# Antibody interface changes against a DUF1572 protein

The target is a bacterial DUF1572 domain-containing protein: MNTQYSTPLPNDLIAVWISVFERQKAFGEHAFNQLSDEQFFAILAPGLNSCAIIANHLAGNMTSRFTDFLTTDGEKPDRDRDREFDPPASHTPEERAKIMQRWEQGWGVLMGTLNGLTIDDIGKTVTIRSVPHPVHAAVARQLDHYSFHIGQINIIARQLVGTDNWQWFTLAPGGTKAFNAKLMGG

Starting Fv, numbered sequentially along each chain: VH: EVKLVESGGGLVQPGGSLRLACATSGFAFEYYAMSWVRQPPGKALEWLGFIRNRAYGYTTEYSASVKGRFTISRDNSQSSLYLQMNTLRAEDSATYYCARDPFFNRGGLDYWGQGTLVTVSA VL: DIVMTQSPSSLAVSAGEKVTMNCKSSQSLVYSENGNSLLAWYQQKPGQSPKLLIYWAPIRQSGVPDRFTGSGSGTDFALTISSVQAEDLAVYYCKQSLSLPTFGGGTKLEIK

Computed backbone of the complex, before any changes:
Amino acid sequence: MNTQYSTPLPNDLIAVWISVFERQKAFGEHAFNQLSDEQFFAILAPGLNSCAIIANHLAGNMTSRFTDFLTTDGEKPDRDRDREFDPPASHTPEERAKIMQRWEQGWGVLMGTLNGLTIDDIGKTVTIRSVPHPVHAAVARQLDHYSFHIGQINIIARQLVGTDNWQWFTLAPGGTKAFNAKLMGG
Amino acid sequence: EVKLVESGGGLVQPGGSLRLACATSGFAFEYYAMSWVRQPPGKALEWLGFIRNRAYGYTTEYSASVKGRFTISRDNSQSSLYLQMNTLRAEDSATYYCARDPFFNRGGLDYWGQGTLVTVSA
Amino acid sequence: DIVMTQSPSSLAVSAGEKVTMNCKSSQSLVYSENGNSLLAWYQQKPGQSPKLLIYWAPIRQSGVPDRFTGSGSGTDFALTISSVQAEDLAVYYCKQSLSLPTFGGGTKLEIK
Repeated sequence: MNTQYSTPLPNDLIAVWISVFERQKAFGEHAFNQLSDEQFFAILAPGLNSCAIIANHLAGNMTSRFTDFLTTDGEKPDRDRDREFDPPASHTPEERAKIMQRWEQGWGVLMGTLNGLTIDDIGKTVTIRSVPHPVHAAVARQLDHYSFHIGQINIIARQLVGTDNWQWFTLAPGGTKAFNAKLMGG
Repeated sequence: EVKLVESGGGLVQPGGSLRLACATSGFAFEYYAMSWVRQPPGKALEWLGFIRNRAYGYTTEYSASVKGRFTISRDNSQSSLYLQMNTLRAEDSATYYCARDPFFNRGGLDYWGQGTLVTVSA
Repeated sequence: DIVMTQSPSSLAVSAGEKVTMNCKSSQSLVYSENGNSLLAWYQQKPGQSPKLLIYWAPIRQSGVPDRFTGSGSGTDFALTISSVQAEDLAVYYCKQSLSLPTFGGGTKLEIK
């Protein structure tokens, strides 16, 4: 059994939230980093979203939900959600870089918000489209929502790259029994 | 734009101390782990240590070569990373880089500063 | 510590040629959480800071040209540049992050 240094476990609610969102971001980026620019913009069938569209949507959502999180509604009046789902007009490396810049900015807003929270904040009330939520429910709502979209990104990207060329972020299907025997002694 | 800028390098005598700083901008510094890496002139890169983010209690790890002599700290309110170097030796002469570590040393160091030169000489 | 050995220490090629450089670790880099090999490649051009090219053995960092390909698993890894360009003049370092990180000694790529 290999000897590895240990990573401390997150041990409070806000630390756990931060760690899960960090993993979601990494999971999405792991998929994006396997895509050519053409694949990043590809729509698999009419009516579906590309990875580019989903990345832009998540960026807009994170920015809207978490800017001034404790004091303003989670649906900001300047957000144009419908345009987040418009296919980009160009499929250039420059357009991909702009989308990925918005992606980074959105995660920055989310993470900055979570780092600023204390345990006393988790029961406070915020609103999303005027509907009240306690903070912990509003955060859980976004954990759920972003996991859904990260799953979409990964299935789209895997189909475009092809299973034989796909590098898995999690343990590959079919290898679990052998891997567990090696790790757990067998 | 993600930016990291090291400062505080210079000439110091053996046994001396020096404090390096890494000023960051363009990202939410407090949710990233950060690493220090050095490179002696003409030699390979050497990882020195890192400091984790809030999710992991801002804990640190160090390479054996510097453990006990170097201390990594961060000031999240100023988006700054520090390296306190004590009991300096000639073999500590190097260019020192700070780098962003989005996967807690399990992936890659994705952004690097320009480096600051430390020379330890009698 | 896990020792990383790179080969060759240097090589020179003409623009447009394919190059492969190797990195070997003294023990398996397979991560117990997901089965991926925790191996990264960095490019350091003359007078510049290192730049991340590849992580987890084959995964290209965002913005890295697709002529750069990482391969291998466990203990044996390679970086391939499919058609070398003049700007690829650099020293290339591999790094493991399964334990406290260690870099290889580097491979210097020169363009004839």

All structures and binding outcomes here are computational estimates, and none has been measured.

## The VL loops and their VH neighbors

The first design is VL Trp56Leu+Gln61Tyr+Ser62Gln, in CDR-L2. VL Trp56 rests against the target's His30 and Phe169, while the other two graze Asn33 (residues without VH or VL are the target's). With these installed, the binder is predicted to prove about equivalent, so the start remains the incumbent. VL Leu56 only brushes His30, suggesting that the aromatic packing is dispensable or compensated.

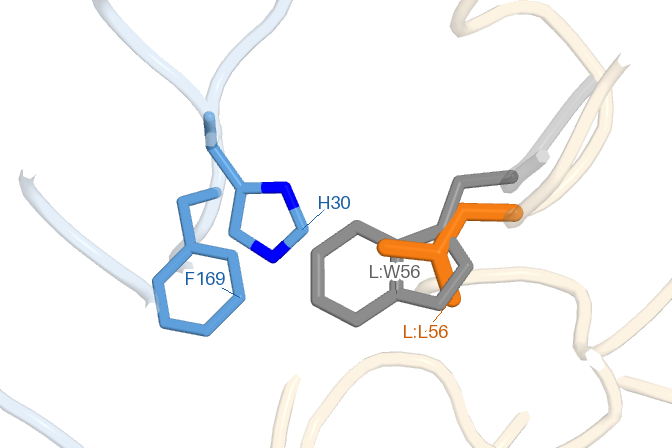
VL Trp56Leu near His30 and Phe169, with the old side chain gray, the new orange and target residues blue. Throughout, dashed lines are the polar contacts of just the one model drawn; a bond that most other predictions lack is treated as absent in the text.

Next is VL Gly35Asn+Ile59Tyr+Ser99Gly. VL Ile59 contacts His30, Gln34 and Gln167; VL Gly35 skims Phe179, and VL Ser99 skims Tyr5. The changes make predicted binding far weaker and are dropped. No reliable pose emerges, so crowding by the tyrosine is only a guess.

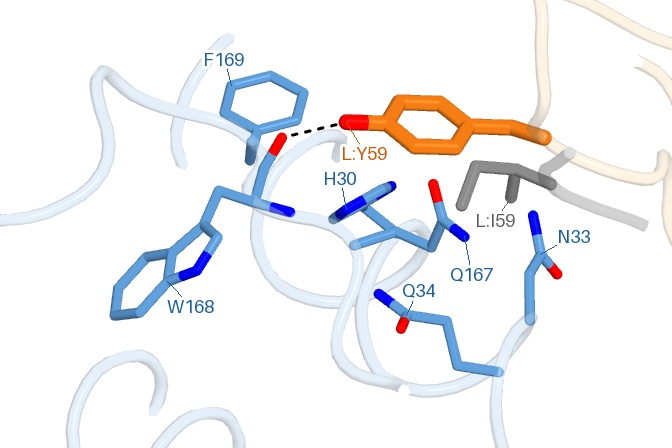
VL Ile59Tyr near His30, Gln34 and Gln167.

VH Glu30Asn+Arg106Phe with VL Asn36Leu replaces residues that, respectively, touch Asn115, touch Tyr5, and hydrogen-bond to Gln167 and the Trp168 backbone. The set is likely detrimental to binding and is discarded. Its placement is uncertain, though leucine's side chain cannot supply asparagine's hydrogen bonds.

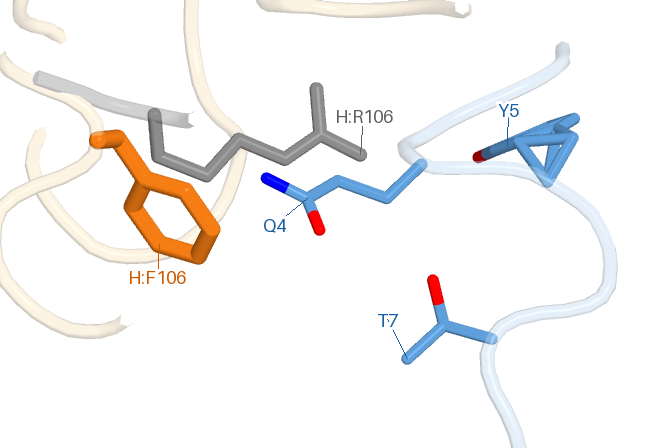
VH Arg106Phe near Gln4, Tyr5 and Thr7.

## The target's N-terminal stretch

In VH Arg52Lys+Arg106Asn with VL Leu98Thr, the original residues lie against Pro8, Tyr5 and Gln4, respectively. This binder is expected to prove far inferior to the incumbent. There is no dependable pose, but smaller side chains may cover this loop less well.

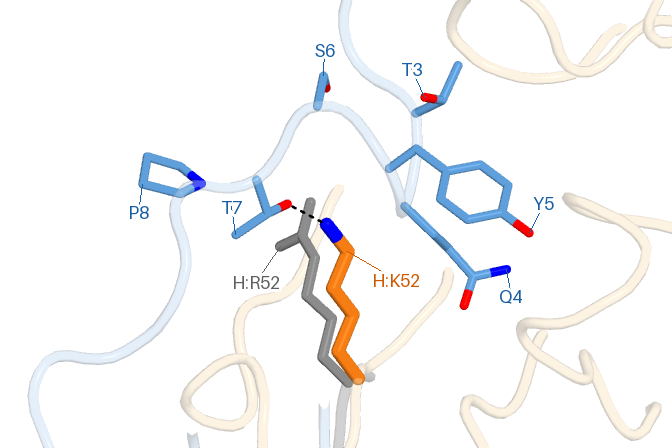
VH Arg52Lys beside the stretch from Thr3 to Pro8.

VH Phe50Met with VL Ser32Ala+Leu98Asp alters VH Phe50's contact with Tyr5, VL Leu98's with Gln4, and VL Ser32's glancing ones with Gln4, Phe179 and Leu183. It makes modelled binding much weaker and is set aside. The pose is unresolved; trading hydrophobic packing for a charge could be costly.

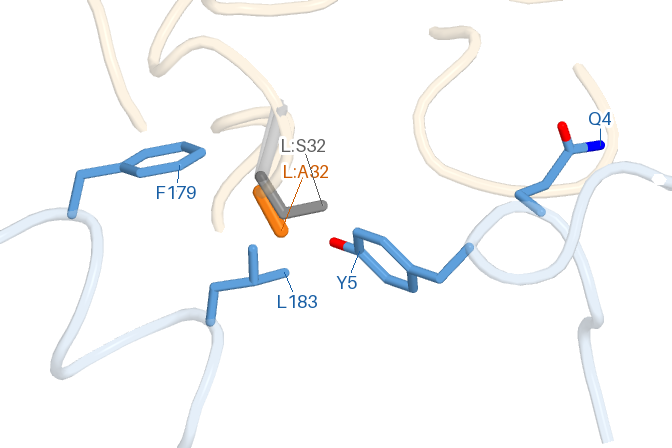
VL Ser32Ala near Gln4, Phe179 and Leu183.

## The target's helices and C-terminal loop

Now take VH Tyr32Trp with VL Asn34Trp+Pro58Asp. VH Tyr32 hydrogen-bonds to Glu104, VL Asn34 bonds to the Phe169 backbone and touches Thr170, and VL Pro58 meets Gln167. The combination is likely very detrimental to binding, and the incumbent stays. No trustworthy pose shows why, though bulky tryptophans may disrupt those polar contacts.

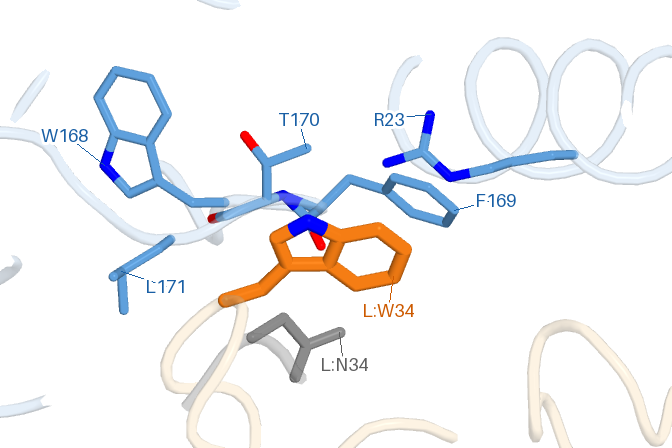
VL Asn34Trp overlaid on the earlier pose, near Phe169 and Thr170.

VH Glu30Asn+Phe103Pro+Phe104Tyr spans CDR-H1 and CDR-H3. VH Glu30 touches Asn115, VH Phe104 touches Glu22, and VH Phe103 has no stable partner. The resulting binder is predicted to be superior and becomes the incumbent. VH Asn30 keeps its contact, VH Pro103 reaches Glu22, and VH Tyr104 spreads across Glu22, Arg23, Ala26 and Phe169. Proline may stiffen the loop while tyrosine suits this polar helix face, but neither change is isolated.

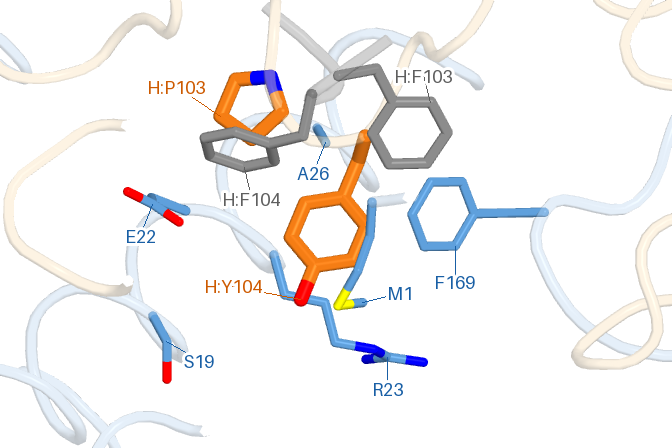
VH Phe103Pro+Phe104Tyr near Glu22, Arg23 and Ala26, with the old binder overlaid on the new pose.

Then comes VH Tyr31Ala+Asn53Thr with VL Ile59Leu. In the incumbent, VH Tyr31 bonds to the Glu22 backbone and lies against Glu22, Lys25 and Met111. VH Asn53 also bonds to Glu22, and VL Ile59 touches Gln167. The changes make predicted binding far stronger, giving a new incumbent.

VH Ala31 hardly reaches the target, but VH Thr53 both bonds to and packs against Glu22, and VL Leu59 retains Gln167. VH Ala28 gains Glu104 and VH Asn30 gains Met111, so shedding the ring may let CDR-H1 settle closer.

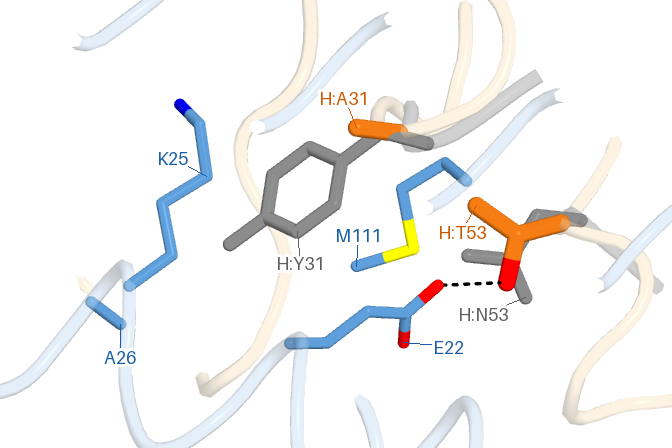
VH Tyr31Ala+Asn53Thr near Glu22, Lys25 and Met111.

## CDR-H2, CDR-H3 and the periphery

VH Tyr56Trp with VL Tyr31Lys+Pro58Ser follows. VH Tyr56 covers Thr7, Pro8 and Pro10; VL Tyr31 grazes Thr3 and Phe179, and VL Pro58 grazes Gln167. The set is likely about neutral for binding and is not kept. VH Trp56 adds Leu9, Ser19 and a hydrogen bond to Glu22, while VL Ser58 bonds to Gln167. The contacts leave the lack of gain unexplained.

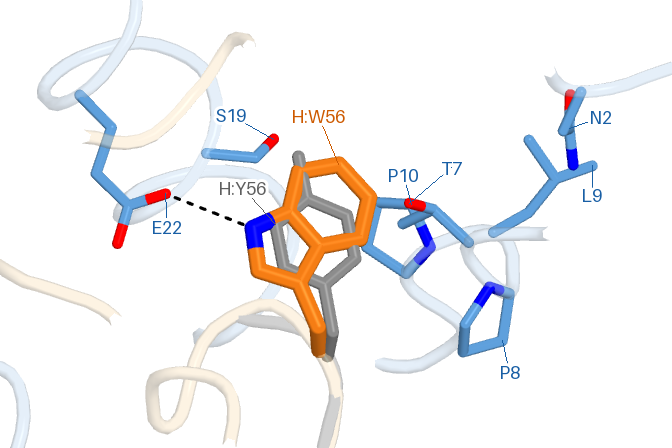
VH Tyr56Trp near Thr7, Pro8, Pro10 and Glu22.

VH Asn105Ser+Leu109Lys with VL Ser97Asp changes residues with no steady hold on the target. The binder should prove roughly equivalent, leaving the incumbent in place. The replacements also stay clear, which probably explains why the new charges are tolerated.

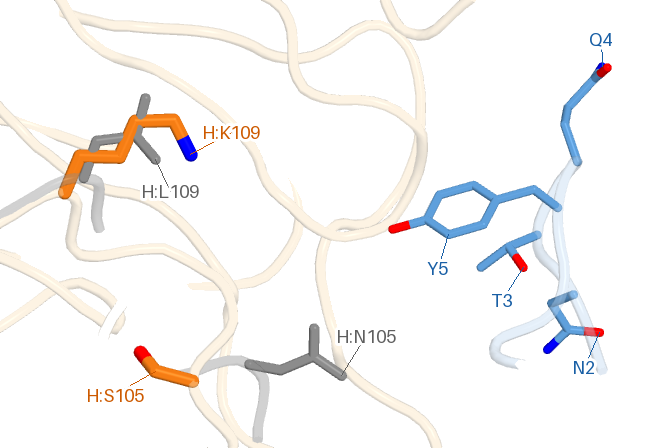
VH Asn105Ser+Leu109Lys with the target's Asn2 to Tyr5.

## CDR-H1 and the surrounding contacts

In VH Ala31Tyr+Asn105Pro+Arg106Phe, only the alanine currently touches the target, lightly, at Glu22 and Met111. This makes computed binding weaker and is rejected. VH Tyr31 bonds to the Glu22 and Ala26 backbones and packs widely, yet VH Asn30 loses Met111, VH Tyr32 its packing on Glu104, and VH Tyr104 its packing on Glu22. The ring may displace its neighbors, although the CDR-H3 changes, still out of contact, could reshape their loop.

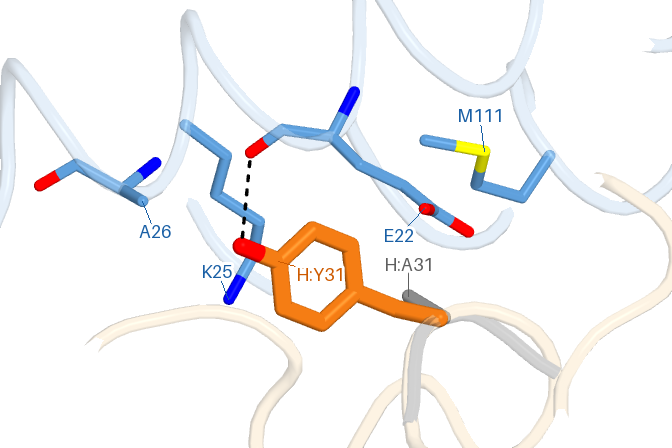
VH Ala31Tyr near Glu22, Lys25, Ala26 and Met111.

Consider VH Tyr32Asp+Thr59Val+Leu109Val. VH Tyr32 now bonds to Lys25 and Glu104, VH Thr59 rests on Pro8, and VH Leu109 has no regular partner. The set is likely detrimental to binding and is not adopted. VH Asp32 sits near Glu104, where like charges probably repel. VH Val59 merely skims Thr7, and VH Arg52 and VH Tyr56 lose Pro8.

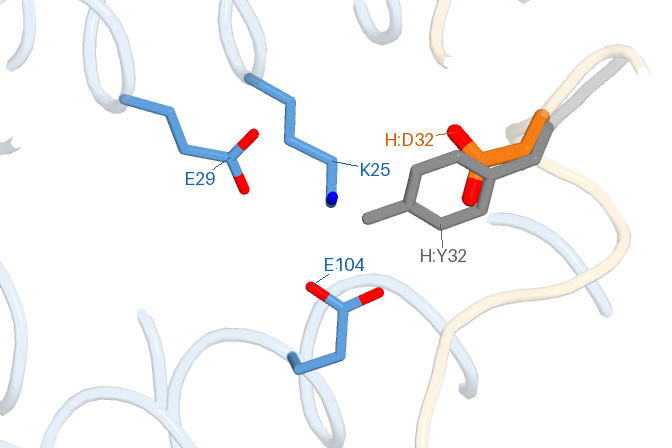
VH Tyr32Asp near Lys25, Glu29 and Glu104.

VH Tyr32Phe+Arg100Lys+Tyr104His alters the same tyrosine, plus VH Arg100, which grazes Glu104, and VH Tyr104, which bonds to the Ser19 backbone and packs against Glu22 and Arg23. The binder is predicted to prove far inferior, so the incumbent holds. VH Phe32 barely reaches Glu104, VH Lys100 loses touch, and VH His104 shifts to Arg23 and Ala26. The missing hydroxyls plausibly contribute.

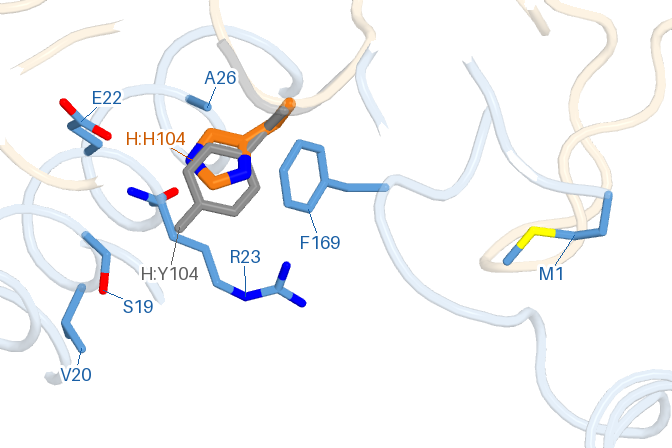
VH Tyr104His near Ser19, Glu22, Arg23 and Ala26.

In VH Ala28Lys+Thr53Asn with VL Tyr31Ile, the original alanine nestles against Glu104 and bonds to it through its backbone. VH Thr53 holds Glu22, and VL Tyr31 skims Thr3 and Phe179. These changes make predicted binding far weaker and are dropped. VH Lys28 lies on Gly108 and Gly112 instead, VH Asn53 keeps only the hydrogen bond, and VL Ile31 meets Met1. VH Phe27 loses Glu104, VH Asn30 loses Met111, and VH Tyr32 its bond to Lys25, suggesting that CDR-H1 is dislodged.

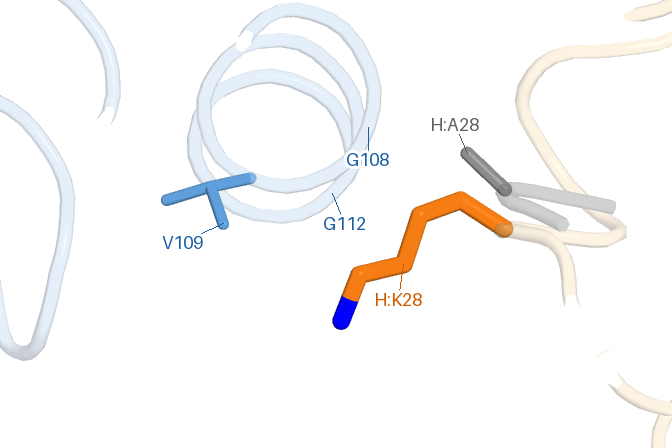
VH Ala28Lys near Gly108 and Gly112, with the old binder overlaid on the new pose.

## What the target wants

The best design carries VH Glu30Asn+Tyr31Ala+Asn53Thr+Phe103Pro+Phe104Tyr and VL Ile59Leu. It has a confidently modelled interface and is predicted to bind far better than the start.

Its sequences are: VH: EVKLVESGGGLVQPGGSLRLACATSGFAFNAYAMSWVRQPPGKALEWLGFIRTRAYGYTTEYSASVKGRFTISRDNSQSSLYLQMNTLRAEDSATYYCARDPPYNRGGLDYWGQGTLVTVSA VL: DIVMTQSPSSLAVSAGEKVTMNCKSSQSLVYSENGNSLLAWYQQKPGQSPKLLIYWAPLRQSGVPDRFTGSGSGTDFALTISSVQAEDLAVYYCKQSLSLPTFGGGTKLEIK

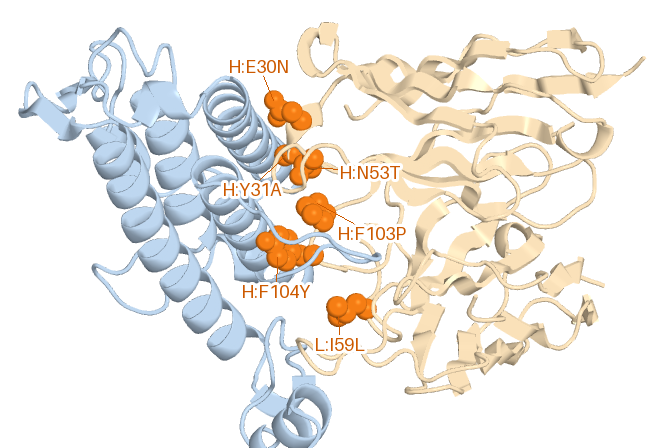
The final complex, with the target pale blue, the binder pale orange and changed side chains as orange spheres.

Because changes came in groups, individual preferences are inferences. The predictions favor small residues at VH 28 and 31, with VH Tyr32 bridging Lys25 and Glu104. Around Glu22, they favor VH Thr53, VH Pro103 and VH Tyr104, combining close packing with hydroxyl hydrogen bonds.

The N-terminal stretch is covered by VH Phe50, VH Arg52, VH Thr59 and an aromatic at VH 56. VH Arg54, never varied, bonds to the backbone of Leu114, Asn115 and Leu117. VL Asn34 and VL Asn36 supply hydrogen bonds along Gln167 to Phe169, beside an aliphatic residue at VL 59.

The predictions argue against bulk at VH 28 and 31, negative charge facing Glu104, and removing the hydroxyls at VH 32 and 104. Extra contacts alone are a poor guide, especially when neighboring residues lose theirs.